User: The target is a DSBA-like thioredoxin domain-containing protein from a Clostridiaceae bacterium, possibly just one domain. Where does this nanobody sit on it?

Target: MNILEVFFDYECPYCMKGYEYLRKHLPAHPEITVVFRPCEAHPRPEDHPPHTDLAIQGYYFAKVKNNDLHAYNTRLFEAVHKDEIDVENPHVLADYVADLVDRDDYVRVLQDGTYREIQEKGNDYAYEDNDVWFLPAFRMNGETLDAVGDVGVTEEQVSDFLRKAKR

Starting nanobody: QVQLQESGGGLVQAGGSLRLSCAASGSPRVPDTMGWYRQAPGKQRELVAHSDYDDLTDYADSVKGRFTISRDNAKNTVYLQMNSLKPEDTAVYYCNASLYDFWGGKYDYWGQGTQVTVSS

Predicted complex (target, then binder):
């Protein structure tokens, strides 16, 4: 069983690149199950906008509702890096992803904090439990691939890491 | 390719319990989500419950507190524990598994269904 854990934040441009490499190379590895582990690169009280806690809570909503998570992740990278929308505003987020999730329920769960606890625990899981210090980070079969600060990961590193899957 | 085999259906008195199971064979990997849908005669198929890989679950309002979904990822198997059954729960119950594909989207697979009949 090959479980690939991917630690990432939507605000991190190196995560966006790592996600693109993953998306490109994963079709060659039908034996890998990907488990996304979103976490905040710059959680409050650090003053480093945009804060993506709501976007990540939206990820868990989409996951629970069996929505298209890969479309959601792609859209949220675009939200931050392409269209630069206000991802700290639940209504702006909901309008941006309204074709992917139920808009009214999405706004409600963000306003109510329904997924806040699991989102905050995702930070602890990355930083405390898995010693993730730079994003993106990858874990599979006891192997690790961590980004290098201000560099990220290379396409070759990601491709080589996926080949560690057991056949 | 991916094949789902349900078991555990049958006839039960109101207030009784049943446990459904469904194993996925021929899957290249652990399914991203597994779940249960049901269809009563003359009605549309509706979600009962589903669970992702990490046991993040969703339930239909009509079954909350009475039904519990669980899964065994090592066996690619999902279970539905149905307690406090009502005649309104009578339906064919279908197992579902979803596999995500980064380049092509989401693929859904369905079992053949198992009849659950709750008599008063």

Model: The modelled site spans helices, strands and loops, including the target's Leu22 to Arg37 and Lys63 to His70 stretches. Every structure and binding effect here is computed, not measured. Numbering runs sequentially along each chain, without an antibody scheme. Changes are always in the binder, and each variant is compared with the parent, the best design so far.

User: What does p.Arg29Tyr + p.Phe102Trp do?

Model: Predicted affinity falls sharply. In the parent, Arg29 in CDR1 hydrogen-bonds to the backbone of target Pro30, while Phe102 in CDR3 nestles among target Leu22, Leu26, Phe36 and His70. Tryptophan may be too bulky there, but the variant cannot be placed reliably and neither change is isolated.

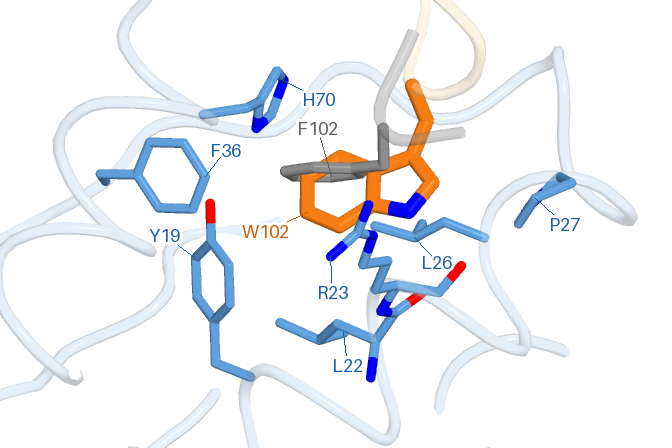
The p.Phe102Trp change, old side chain gray and new orange, with target residues including Leu22, Leu26 and His70 in blue. Throughout, dashed lines are the polar contacts of just the one model drawn; the text counts only contacts that most of the models share.

User: And p.Thr33Glu alone?

Model: It is a large predicted loss. Binder Thr33 only grazes target Asn66, yet glutamate leaves the complex without a dependable model. That light contact hardly explains the loss, though a longer side chain may not fit.

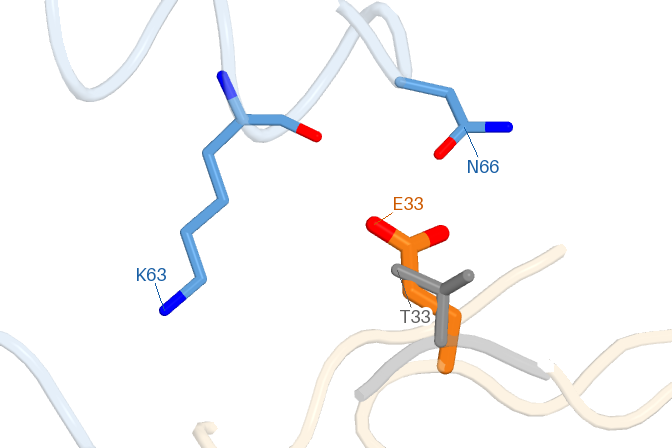
The p.Thr33Glu change beside target Lys63 and Asn66.

User: How about p.His50Arg + p.Tyr53Phe + p.Thr57Glu?

Model: This scores far below the parent. In the parent's CDR2, His50 hydrogen-bonds to the backbone of target Val64, Tyr53 rests against target Ile3 and Val35, and Thr57 skims target Val64. The variant's placement is uncertain, so the contacts cannot single out a cause.

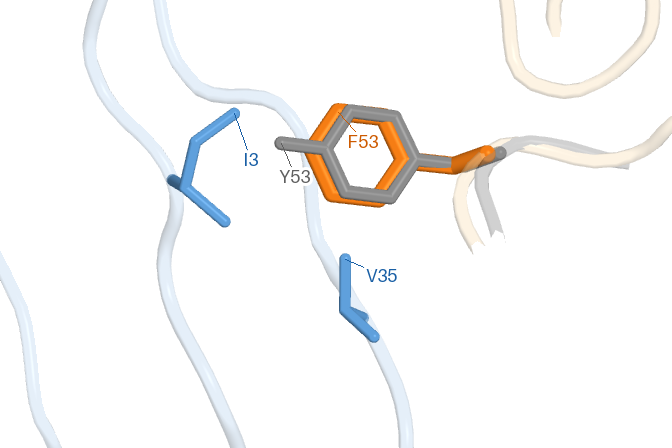
The p.Tyr53Phe change with target Ile3 and Val35.

User: What happens with p.Thr33Leu + p.Tyr53Asn?

Model: Predicted affinity is lower. Asparagine probably cannot cover the hydrophobic target residues Ile3 and Val35 as the tyrosine ring does, and leucine adds bulk near target Asn66. Both explanations are inferences, since no trustworthy arrangement emerges.

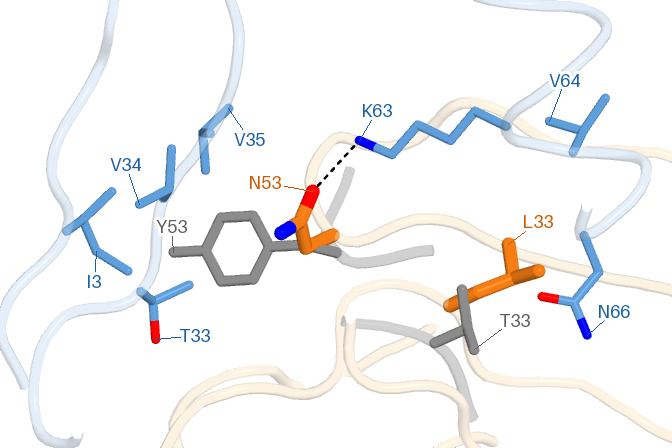
The p.Thr33Leu + p.Tyr53Asn changes with target Ile3, Val35, Lys63 and Asn66.

User: And p.Thr33Asp + p.Tyr100Trp + p.Trp103Phe?

Model: Predicted affinity rises, and this becomes the parent. Binder Tyr100 hydrogen-bonds to target Asn66 and the Asn67 backbone, whereas its replacement lies against target Asp68. Binder Phe103 keeps the old contact with target Pro27 and adds Arg23, and binder Asp33 brushes target Lys63 and Asn66. Binder Phe102 loses its backbone hydrogen bond to target Arg23 and its contact with Val34. Better CDR3 packing may outweigh the lost bonds, but no single change can take the credit.

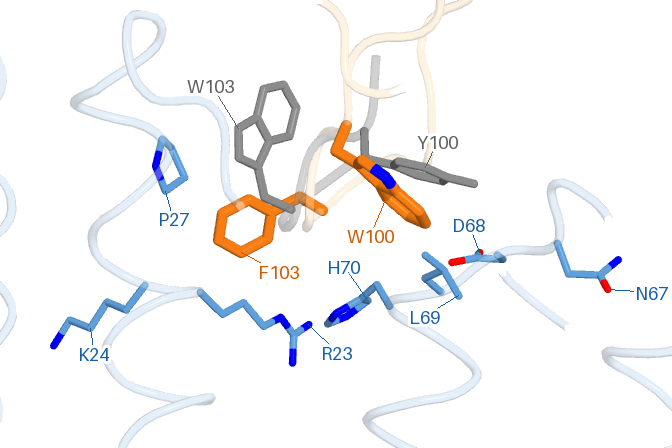
The p.Tyr100Trp + p.Trp103Phe changes with target Arg23, Pro27, Asn67 and Asp68.

User: What about p.Tyr53Ile + p.Asp58Trp + p.Lys106Thr?

Model: These are expected to hurt badly. They remove the binder's ring against target Ile3 and Val35, its Asp58 salt bridge to target Lys65, and the lysine that hydrogen-bonds to target Asn66. With no reliable model of the variant, what replaces those contacts is unknown.

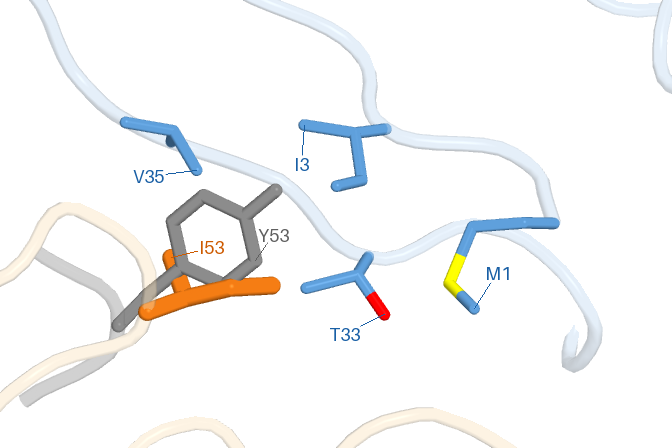
The p.Tyr53Ile change with target Met1, Ile3, Thr33 and Val35.

User: How does p.Asp33Phe + p.His50Ser + p.Leu56Met fare?

Model: It scores below the parent. Binder Phe33 leans more fully on target Asn66, while Ser50 gives up histidine's contact with that residue and just reaches target Val64. Methionine keeps leucine's contact with target Val64 but trades Lys63 for Tyr60, Tyr115 and Ile118. Binder Ser98 even gains a hydrogen bond to target Asn66, so the contacts do not readily explain the loss.

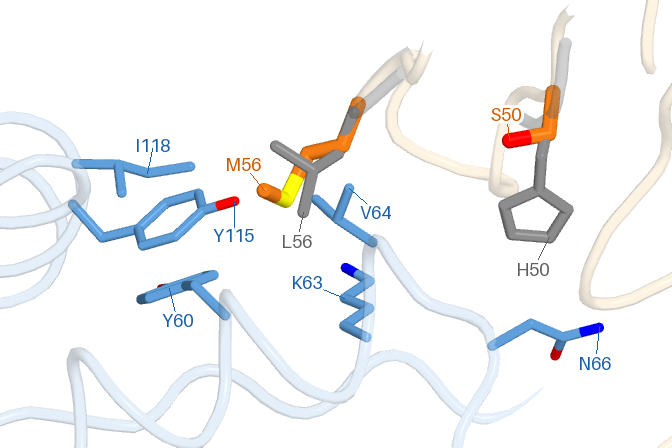
The p.His50Ser + p.Leu56Met changes with target Tyr60, Val64, Asn66, Tyr115 and Ile118.

User: And p.Asp52Glu + p.Tyr53Phe?

Model: Predicted affinity is much lower, although both changes are conservative. Binder Asp52 forms a salt bridge with target Lys63, and glutamate keeps the charge but adds a carbon. Phenylalanine removes only the hydroxyl from the ring beside target Ile3 and Val35. Exact geometry may matter here, though the variant's position is unresolved.

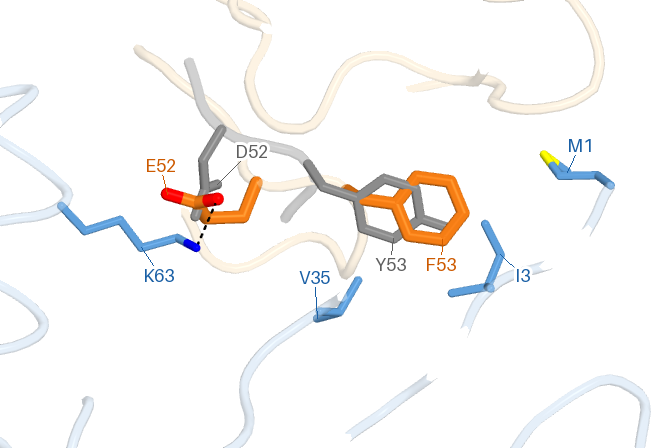
The p.Asp52Glu + p.Tyr53Phe changes with target Ile3, Val35 and Lys63.

User: What does p.Phe103His do?

Model: It is expected to help, and is carried forward. Like phenylalanine, histidine lies against target Arg23 and Pro27, but it also hydrogen-bonds to the Arg23 backbone. A ring that can both pack and donate a hydrogen bond plausibly suits this spot. Binder Trp100 also gains contact with target Asn66.

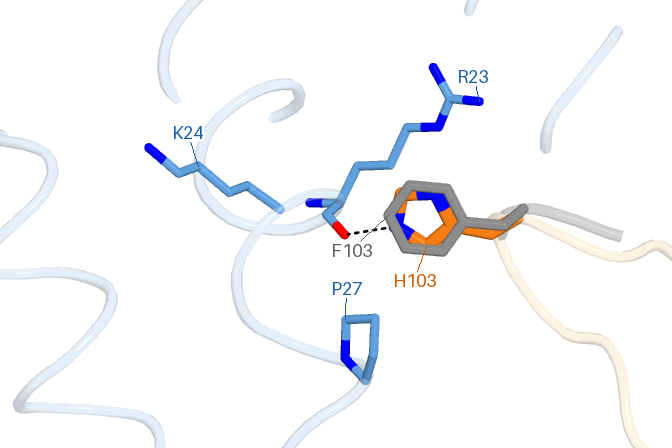
The p.Phe103His change with target Arg23, Lys24 and Pro27.

User: And p.Pro28Ile?

Model: Predicted affinity is essentially unchanged, so the parent stays. Isoleucine keeps proline's contact with target Pro30 and adds Glu31, while binder Arg29 gains a hydrogen bond to target Thr33. These additions bring no evident benefit.

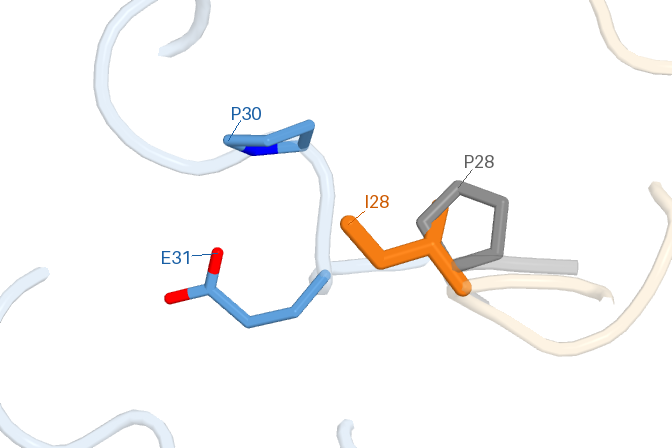
The p.Pro28Ile change beside target Pro30 and Glu31.

User: What about p.Asp54Tyr + p.Phe102Arg?

Model: The pair brings a large predicted loss. It removes the binder's Asp54 salt bridge to target Arg37 and puts a charge in place of the ring that sits among target Leu22, Leu26, Val34 and Phe36. Either could be costly, and the modelled complex is too uncertain to separate them.

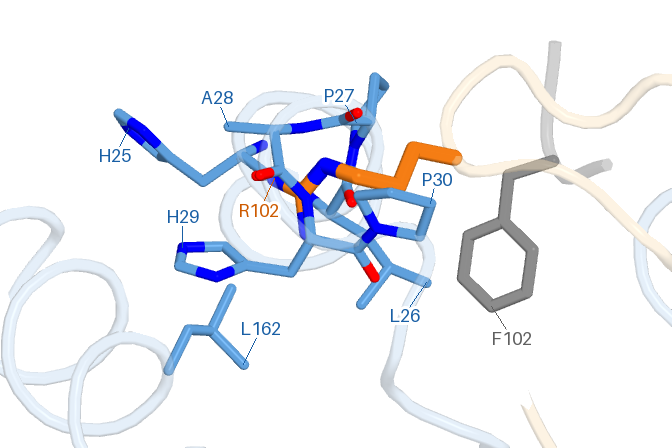
The p.Phe102Arg change, with the variant laid onto the parent's pose, near target Leu26, Pro27 and Pro30.

User: And p.Phe102Arg by itself?

Model: Predicted affinity again falls steeply. Arginine touches target Leu26 and Pro27 and hydrogen-bonds to the Ile32 backbone, but abandons Leu22, Arg23, Val34, Phe36 and His70. Binder His103 also loses its hold on target Arg23. This change is enough for a large loss, probably because the mostly hydrophobic pocket accommodates a charge poorly.

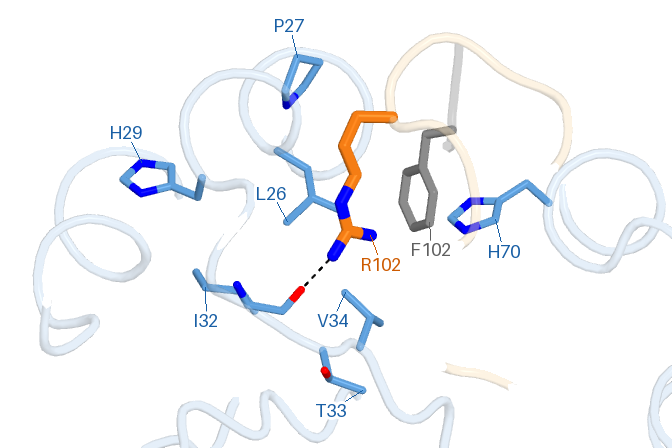
The p.Phe102Arg change with target Leu26, Pro27, Ile32 and His70.

User: How does p.Pro28Arg + p.Asp33Thr fare?

Model: It scores above the parent and replaces it. Binder Arg28 touches target Pro30, as proline does. The restored binder Thr33 sits against target Asn66 and hydrogen-bonds to it, where aspartate makes only glancing contact. Binder Ser98 also bonds to that asparagine, although binder Trp100 stops packing against it. This polar network may explain the gain, but neither change is isolated.

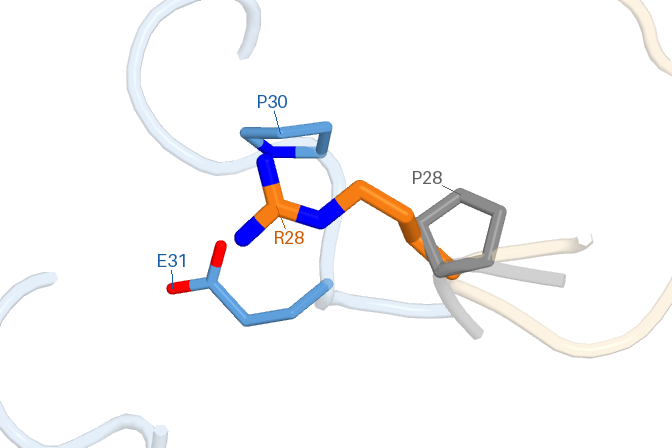
The p.Pro28Arg change beside target Pro30 and Glu31.

User: What does p.Asp58Asn do?

Model: Predicted affinity falls. Binder Asp58 lies against target Lys65 and forms a salt bridge with it, whereas asparagine contacts only target Val64. The two side chains are nearly the same size, so the missing charge is the likely cause.

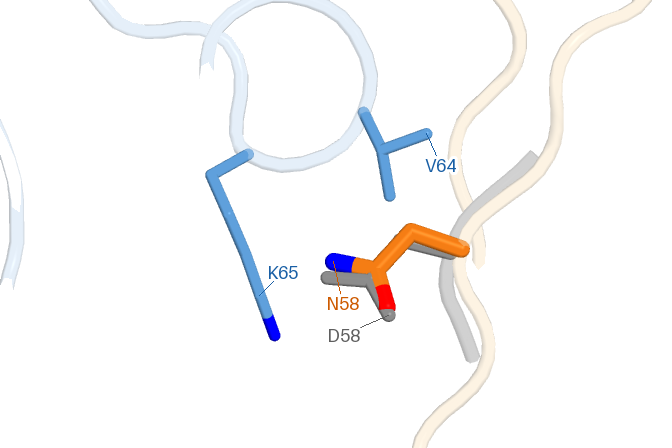
The p.Asp58Asn change with target Val64 and Lys65.

User: And p.Arg29Lys + p.Thr57Lys + p.Ser98Gln?

Model: This scores far below the parent. The changed residues keep their target partners: Ile32 and Thr33 for position 29, Val64 faintly for 57, and Asn66 for 98. Elsewhere, binder Arg28 shifts from target Pro30 to Glu31, and binder Trp100 loses a hydrogen bond to target Asn66. These modest differences leave the size of the loss unexplained.

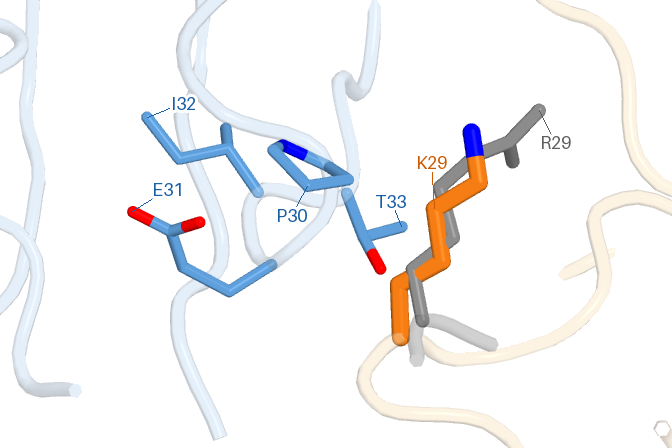
The p.Arg29Lys change with target Pro30, Glu31, Ile32 and Thr33.

User: What about p.Val30Thr + p.His50Leu?

Model: Predicted affinity is far lower. Binder Thr30 keeps valine's backbone hydrogen bond to target Thr33 but loses its packing against target Met1 and Thr33. Leucine cannot make histidine's hydrogen bond to the target Val64 backbone and only skims that region. Binder Arg28 and Leu56 also lose target Pro30 and Lys63, respectively. Both changes may contribute.

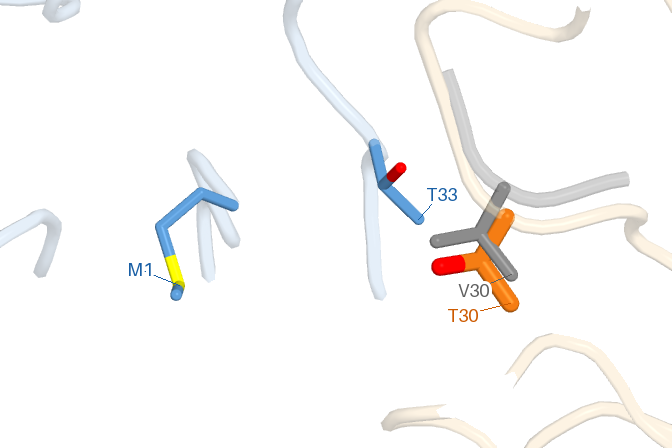
The p.Val30Thr change with target Met1 and Thr33.

User: And p.Asp52Tyr + p.Asp54Glu?

Model: They are expected to hurt severely. Binder Tyr52 hydrogen-bonds to the backbone of target Lys63 and Val64 but gives up the Lys63 salt bridge. Binder Glu54 still pairs with target Lys63 but loses Arg37. The hydrogen bonds from binder Thr33 and His50 disappear too, so the new bonds apparently do not compensate.

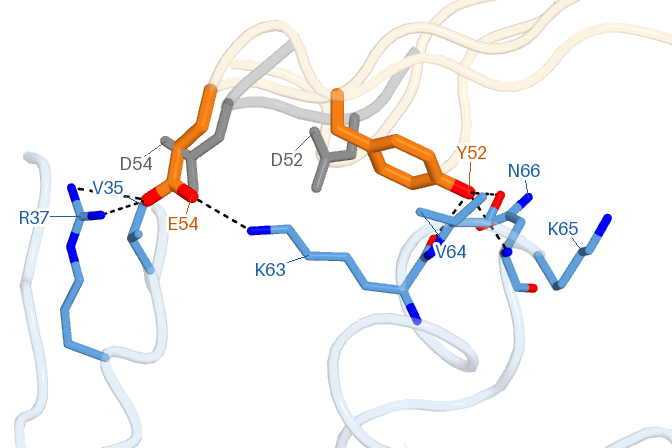
The p.Asp52Tyr + p.Asp54Glu changes with target Arg37, Lys63 and Val64.

User: What happens with p.Val30His + p.Gly104Glu?

Model: This is a predicted gain, and both changes are kept. Binder His30 preserves valine's packing against target Met1 and Thr33 and its backbone hydrogen bond to the latter. Binder Gly104 grazes target Asp68, while glutamate finds no lasting partner. Binder Asp54 and Leu56 gain packing against target Lys63 and Ile118, respectively. That may reflect better seating overall, since contacts at the changed positions do not explain the gain.

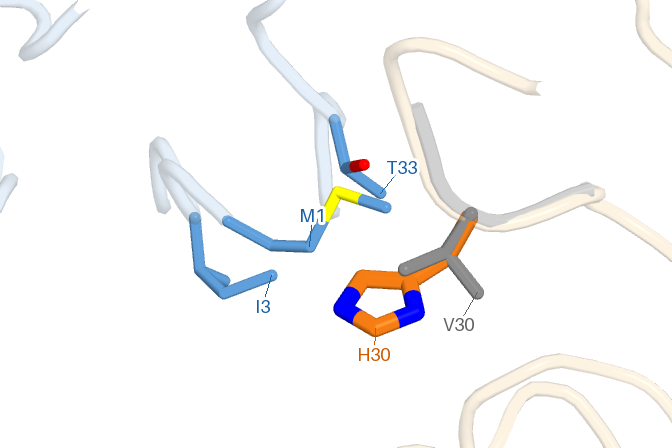
The p.Val30His change with target Met1, Ile3 and Thr33.

User: Which design is best overall?

Model: That latest variant, which scores far above the start and has a confidently modelled interface. Its net changes are p.Pro28Arg + p.Val30His + p.Tyr100Trp + p.Trp103His + p.Gly104Glu.

Its sequence: QVQLQESGGGLVQAGGSLRLSCAASGSRRHPDTMGWYRQAPGKQRELVAHSDYDDLTDYADSVKGRFTISRDNAKNTVYLQMNSLKPEDTAVYYCNASLWDFHEGKYDYWGQGTQVTVSS

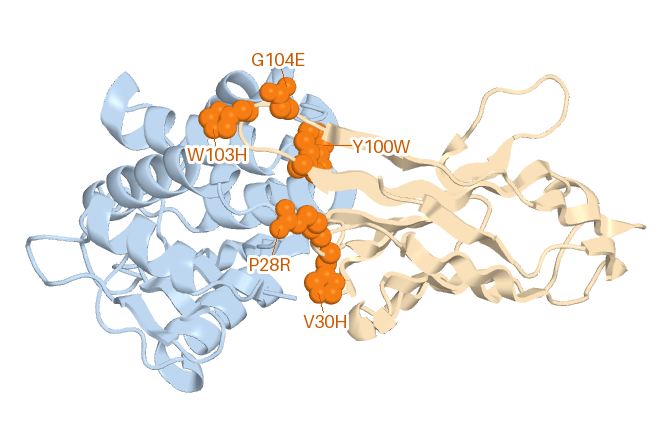
The whole final complex, target pale blue and binder pale orange, with side chains that differ from the start as orange spheres.

User: What does this target want from a binder?

Model: In CDR3, the predictions favor phenylalanine at 102, in the pocket by target Leu22, Leu26 and His70, and histidine at 103, bonding to the target Arg23 backbone. In CDR2, they favor short acidic side chains at 52, 54 and 58, facing target Lys63, Arg37 and Lys65. Single changes support the choices at 58, 102 and 103 most directly.

The best design also surrounds target Asn66 with hydrogen bonds from binder Thr33, Ser98 and Trp100. It keeps binder Tyr53 over target Ile3 and Val35, and binder His50 and Leu56 at target Val64. Binder Arg28 pairs with target Glu31, and binder His30 lies against target Met1 and Thr33. These preferences rest mostly on combined changes and are less certain.

The predictions argue against arginine at binder position 102, glutamate at 33, and removing the charge at 58. Every variant that alters binder Arg29, His50, Asp52, Tyr53 or Asp54 also scores lower, always alongside other changes, so even conservative swaps there deserve caution.